The target is the molybdopterin synthase sulfur carrier subunit from Euryarchaeota.

Target sequence: MVKVKLFANFREIAGVREVEIDARDVYELLNKLVVEFPKMRELVFEGDRVREYVNIMVNEDLVRGNKDLSPSDVVAIFPPVSGGK

Starting nanobody, with both chains numbered sequentially: QVQLVESGGGLVQAGGSLRLSCAASGRTDSINSMAWFRQAPGKEREFVAAVRGYTMKIYADSVKGRFTISRDNAKNTVFLQMNSLKPEDTAVYYCAAALRRIDALDAEEYDYWGQGTQVTVSS

The two are predicted to dock like this:
């Protein structure tokens, strides 16, 4: 299972800082996450598309678009930081 | 229609380990989520850990890194491996199950409960 770290409003919605998810790629991971925490859906998706403003890191590298995942990977999810005011 | 039986509780010194088991019987093919909750004397029942099918594990922040939830595919059994136990982990531990998709952290959404197993951690 992939470790998923949740920050800011994602952490507040989830009520926990971290979950483990069995997912083959980032998009599958995000879909499973919003099913578990429905209030995240509007933070993560606009329709069927992942919002440009959600930041996703895989092993400390910022990811744009879909990326394959391995069980040893660590995914971090957070909103735009203060620079995106 | 689902029966849950916990086992593996007992007395252990701080820093020790225990492994709890929850055996499910009955209509187990319909179980969506299984979880562990705990209740210490005079406190509200609190979420410990959950597994949704085989695809997601969720841990309370107070137990993350110390406790591991797992599920045996063949036996409809869920385990809670508890390491680095502290006196504040002393509680009755309850297994819970739901047959539908629910908020895994919300005790009121689980339909089936075991009778509990006592865990006592001495200092």

Every structure and binding outcome here comes from computation, not from experiment.

The first mutant is Y54->K/R101->H. In the binder's CDR2, Y54 grazes target M1 and D22, while R101 in CDR3 rests against V35 on a target helix. The pair is predicted to strengthen binding and becomes the running best. K54 stays peripheral, but H101 keeps the V35 contact and adds a hydrogen bond to that residue's backbone. Binder R52 and T55 also settle against target E36 and K32, respectively. The new bond may explain the gain, though neither swap is tested alone.

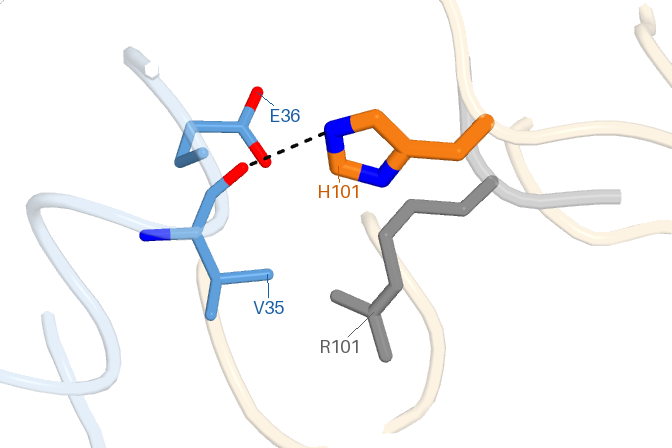
R101->H near target V35 and E36, with the old side chain gray, the new one orange and target residues blue. Dashes in these pictures mark polar contacts in a single prediction; the description keeps to bonds found in a majority of the models.

Next comes M56->I/A104->L. M56 in CDR2 lies against target I21 and E36, and A104 in CDR3 only brushes E36. This mutant scores above the running best, so both swaps are kept. The new residues touch the same partners as the old ones. Elsewhere, binder D61 gains contact with target V16, while R52 loses its packing on E36 and L105 its packing on G15. A branched side chain at 56 may fit more snugly than flexible methionine, but the contacts do not settle the cause.

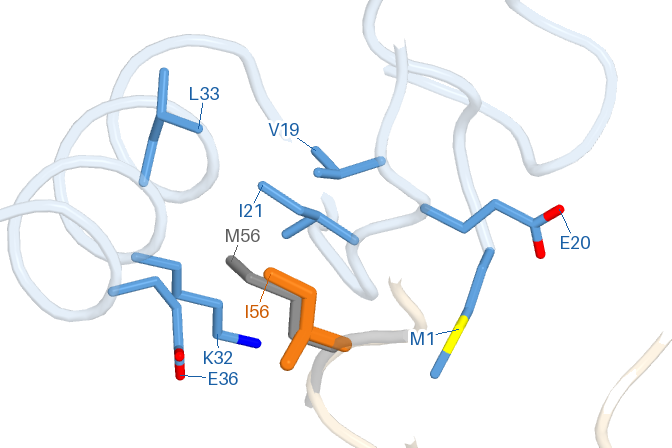
M56->I among target residues including I21, K32 and E36.

Y59->W/L105->V changes two lightly engaged residues: CDR2's Y59 skims target V16, E18 and E20, and CDR3's L105 skims A14 and V16. The combination is computed to be strongly unfavorable and is dropped. The model finds no reliable placement for the binder, so there are no new contacts to read. Tryptophan may be too bulky beside the target strand, or valine too short.

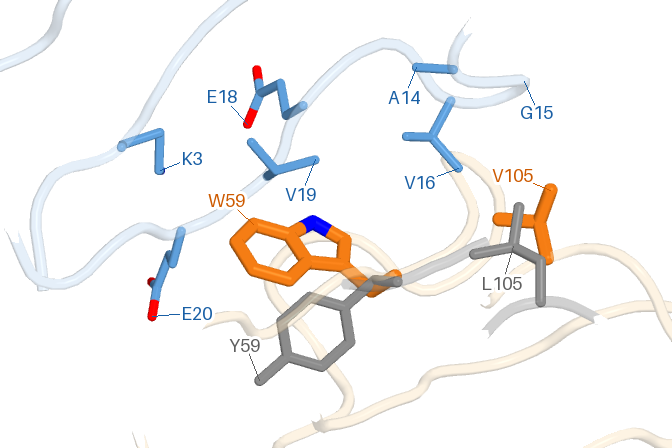
Y59->W and L105->V, with target residues including A14, V16, E18 and E20.

In T55->I/I56->Q, the swaps are neighbors in CDR2. T55 makes a main-chain hydrogen bond with target D22 and leans on K32, while I56 sits against I21 and E36. Predicted binding weakens sharply, leaving the running best unchanged. No trustworthy complex emerges. Polar glutamine may be a poor partner for greasy I21, though losing the threonine hydroxyl could matter too.

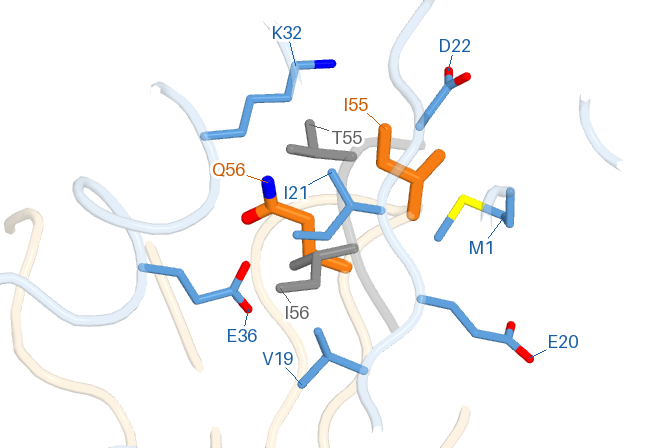
T55->I and I56->Q near target I21, D22, K32 and E36.

R52->N is a single swap of the CDR2 arginine that forms a salt bridge with target E36. It scores far below the running best and is discarded. N52 still hydrogen-bonds to E36, but it is shorter and uncharged. This suggests that a neutral hydrogen bond cannot stand in for the charge pair.

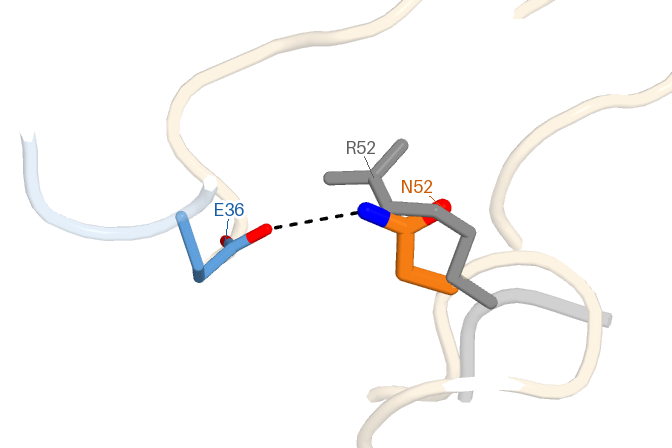
R52->N beside target E36.

R52->G/L105->F alters the same salt-bridging arginine along with L105, at the fringe of target A14 and V16. The mutant is computed to be highly unfavorable and is set aside. Its docking is uncertain. Glycine has no side chain to offer E36, which could be enough to explain the loss, so little can be concluded about phenylalanine at 105.

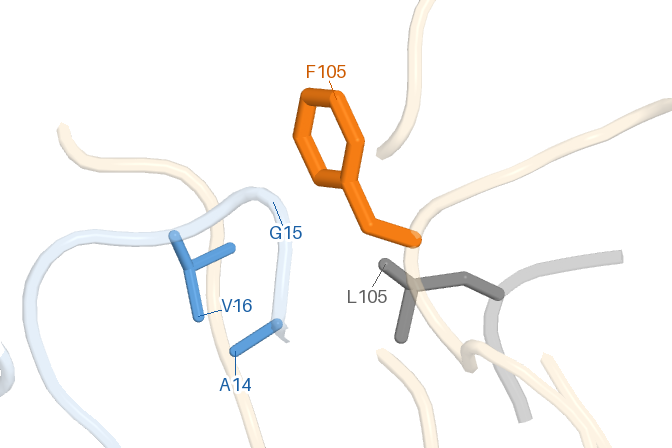
L105->F near target A14, G15 and V16.

T55->S/I58->V trims two CDR2 side chains. T55 touches target D22 and K32, and I58 nestles against the nonpolar V16, V19 and F37. The pair is predicted to weaken binding and is not kept. S55 preserves the main-chain bond to D22 but loses K32, and V58 no longer reaches F37, although binder L105 regains G15. Each swap removes a methyl group, and the thinner packing probably accounts for the decline.

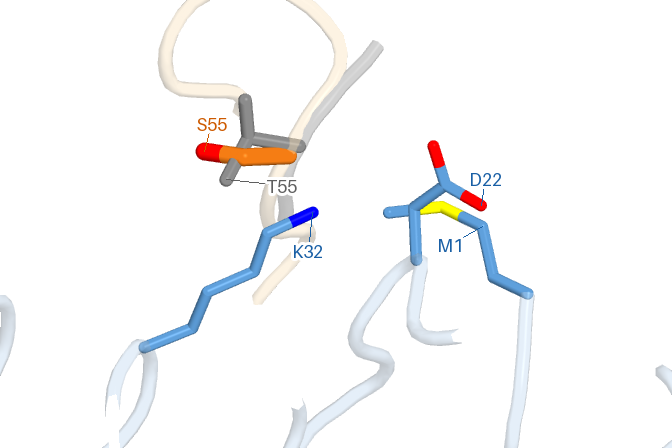
T55->S with target M1, D22 and K32.

I56->R replaces only the isoleucine lying against target I21 and E36. The result falls far below the running best, which stays in place. The binder can no longer be positioned with confidence. With E36 so close, a positive charge might look attractive, but this site is also lined by nonpolar target residues and probably cannot house a long, charged side chain.

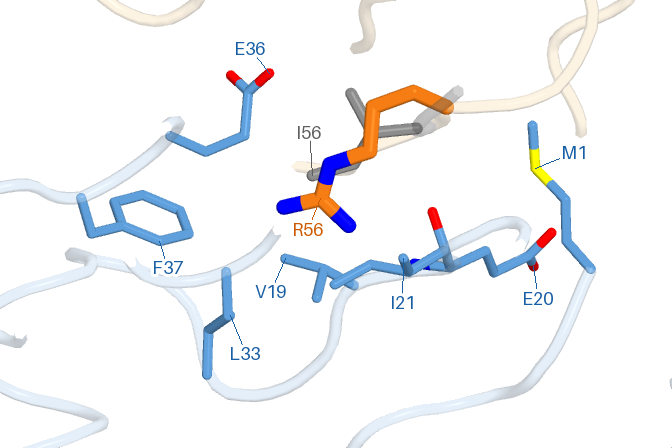
I56->R laid onto the earlier design's pose, among target residues including V19, I21, L33, E36 and F37.

I56->V shortens that same isoleucine, again at target I21 and E36. This swap is computed to be favorable and joins the running best. V56 keeps E36 but lets go of I21, binder T55 loses K32, and binder K57 gains packing on target E20. The contacts alone do not explain the gain. One possibility is that a smaller, still nonpolar residue lets CDR2 sit more comfortably along the target strand.

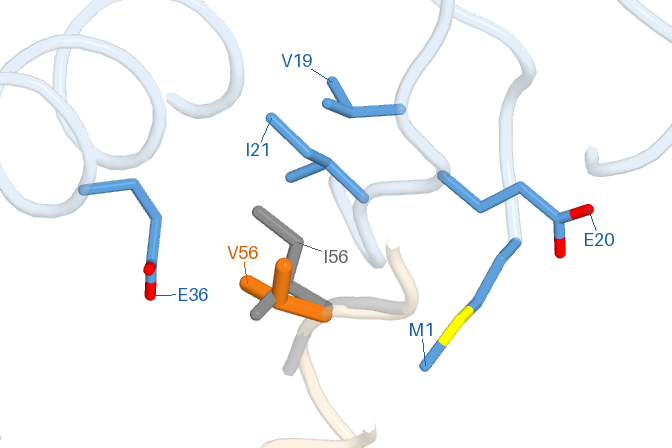
I56->V near target V19, E20, I21 and E36.

The next mutant is K57->I/D103->P. K57 in CDR2 lies over target M1 and E20 and shares a main-chain hydrogen bond with E20, whereas D103 in CDR3 has no lasting contact. Together the swaps are predicted to strengthen binding, and both are carried forward. I57 retains the lysine's contacts, and P103 stays off the target. Isoleucine favors strand geometry and may support the backbone pairing, while proline may stiffen CDR3. Either could be responsible.

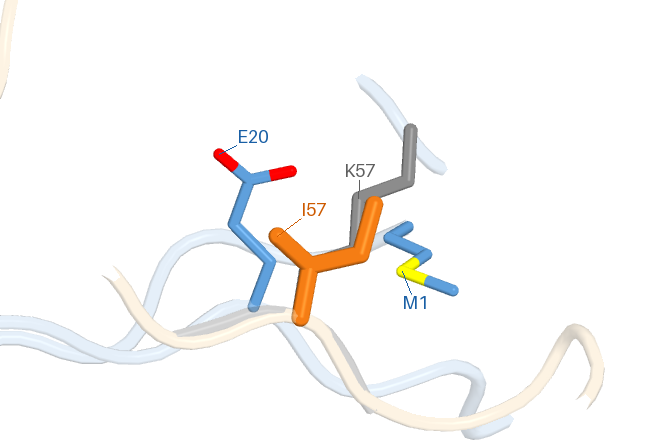
K57->I beside target M1 and E20.

V56->I/Y110->W restores isoleucine where valine touches target E36, and enlarges a CDR3 tyrosine that makes no steady contact. The mutant scores about level with the running best and is not adopted. I56 reaches V19 and I21 as well as E36, and binder T55, L104 and L105 pick up packing, but I57 loses its packing on E20. W110 remains unengaged. More contacts do not necessarily mean stronger predicted binding.

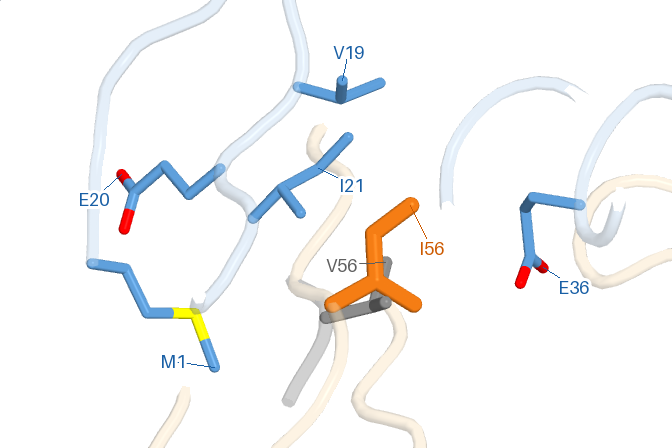
V56->I near target V19, I21 and E36.

R52->Y/V56->K changes two residues that meet target E36, R52 through its salt bridge and V56 through packing. The computed effect is severely unfavorable, and the mutant is dropped. No dependable binding mode is found. Moving the positive charge to 56 apparently does not make up for its removal from 52, in keeping with the earlier single swaps at both positions.

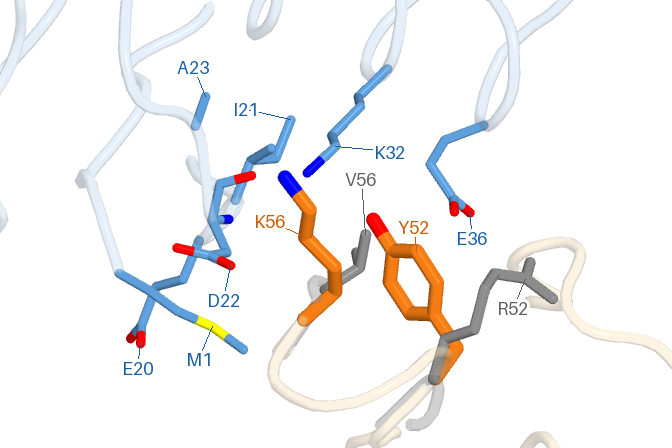
R52->Y and V56->K laid onto the earlier design's pose, near target I21, D22, K32 and E36.

R52->S puts a small polar residue in place of the arginine paired with target E36. It is predicted to weaken binding greatly, so R52 stays. S52 hydrogen-bonds to E36, binder H101 packs against V35 and E36, and T55 regains K32, while I57 loses packing on E20. As with asparagine, neutral contacts seem unable to replace the salt bridge.

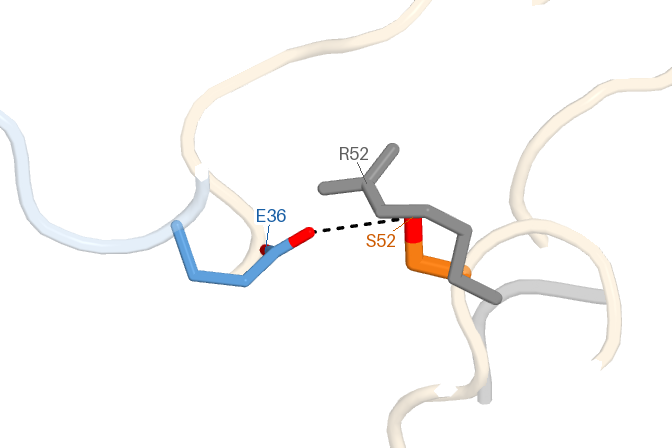
R52->S beside target E36.

In R52->H/Y59->W, the old residues are the salt-bridge partner of target E36 and the tyrosine at the edge of V16, E18 and E20. This pair scores far below the running best and is left behind. The model cannot settle on a complex. Histidine is shorter than arginine and mostly neutral, so it likely serves E36 poorly. Tryptophan at 59 is again confounded by a second swap.

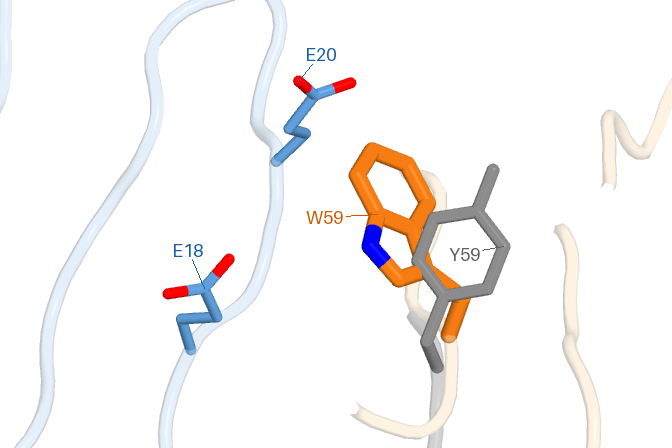
Y59->W next to target E18 and E20.

Y59->R/L104->F replaces that tyrosine near target V16, E18 and E20, plus the leucine that brushes E36. Binding is predicted to be much weaker, and neither swap is kept. R59 forms a salt bridge with E20, but the binder's framework K64 loses its own bridge to that residue. F104 remains marginal, while binder H101 gains a hydrogen bond to E36 and L105 packs on G15. The arginine may merely displace an existing partner, though this does not clearly explain so large a drop.

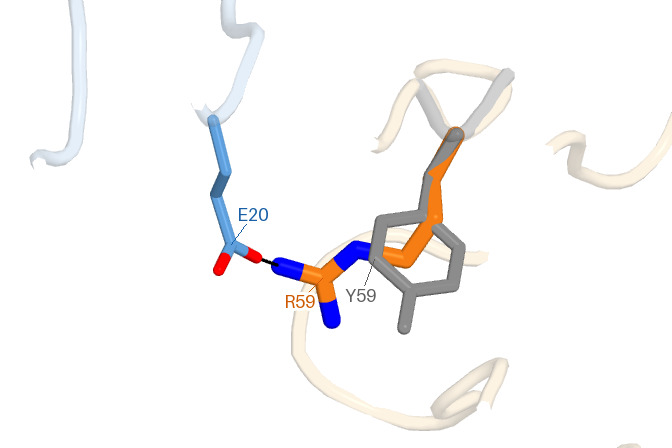
Y59->R beside target E20.

G53->D adds an acidic side chain at a CDR2 position with no persistent target contact. The swap is computed to be roughly neutral, and the running best keeps its glycine. D53 does not engage the target either, which probably explains why the charge makes so little difference.

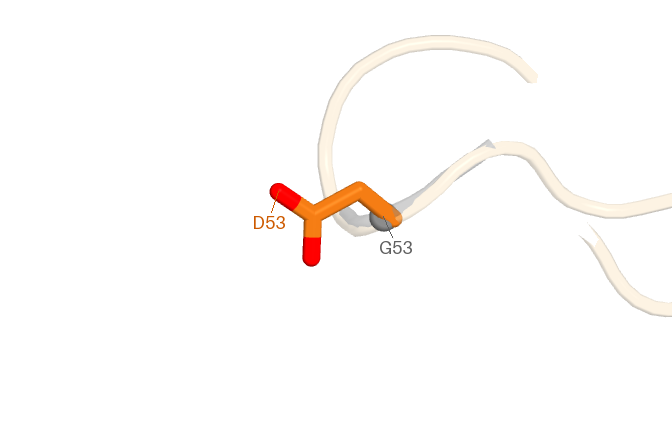
G53->D, with no target residue close enough to be drawn.

I58->T/L104->A changes the isoleucine resting on target V16 and V19 and the leucine at the margin of E36. The mutant scores far below the running best and is discarded. It yields no credible bound arrangement. Alanine at 104 was compatible with a modelled complex earlier, so suspicion falls on threonine, which brings a hydroxyl to a nonpolar patch. The swaps are not separated, however.

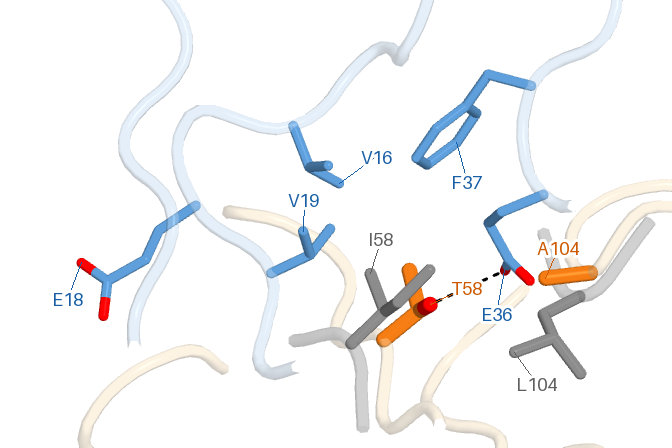
I58->T and L104->A with target V16, E18, V19, E36 and F37.

The best design overall is the one reached with K57->I/D103->P. It carries Y54->K/M56->V/K57->I/R101->H/D103->P/A104->L relative to the start, scores far above that starting nanobody, and has a confidently predicted interface.

Final sequence: QVQLVESGGGLVQAGGSLRLSCAASGRTDSINSMAWFRQAPGKEREFVAAVRGKTVIIYADSVKGRFTISRDNAKNTVFLQMNSLKPEDTAVYYCAAALRHIPLLDAEEYDYWGQGTQVTVSS

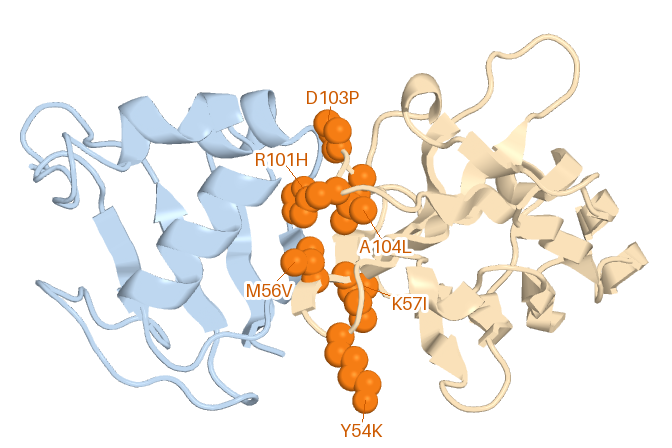
The whole final complex, with the target pale blue, the binder pale orange and side chains that differ from the start as orange spheres.

The predictions favor a binder whose CDR2 runs along the target's E18 to I21 strand and reaches across to the helix bearing E36. The clearest preference is for arginine at 52, forming a salt bridge with E36. Positions 55 and 57 pair through their backbones with target D22 and E20, and threonine and isoleucine suit them. Position 56 favors a compact nonpolar residue, valine or isoleucine, and 58 appears to need isoleucine's bulk against target V16 and V19.

The binder's framework adds charge pairs, D61 with target R11 and R17, and K64 with E18 and E20, although K64 also lies near the like-charged K3. Neither position was varied, so their importance is inferred from the model alone. In CDR3, H101, P103 and L104 all arrived in favorable pairs, and their individual value is unresolved.

The predictions argue against neutral replacements for R52, long charged side chains at 56, and smaller or more polar residues at 58. Y59 and L105 are safest left alone, since every mutant that changed either fared badly, though always alongside another swap.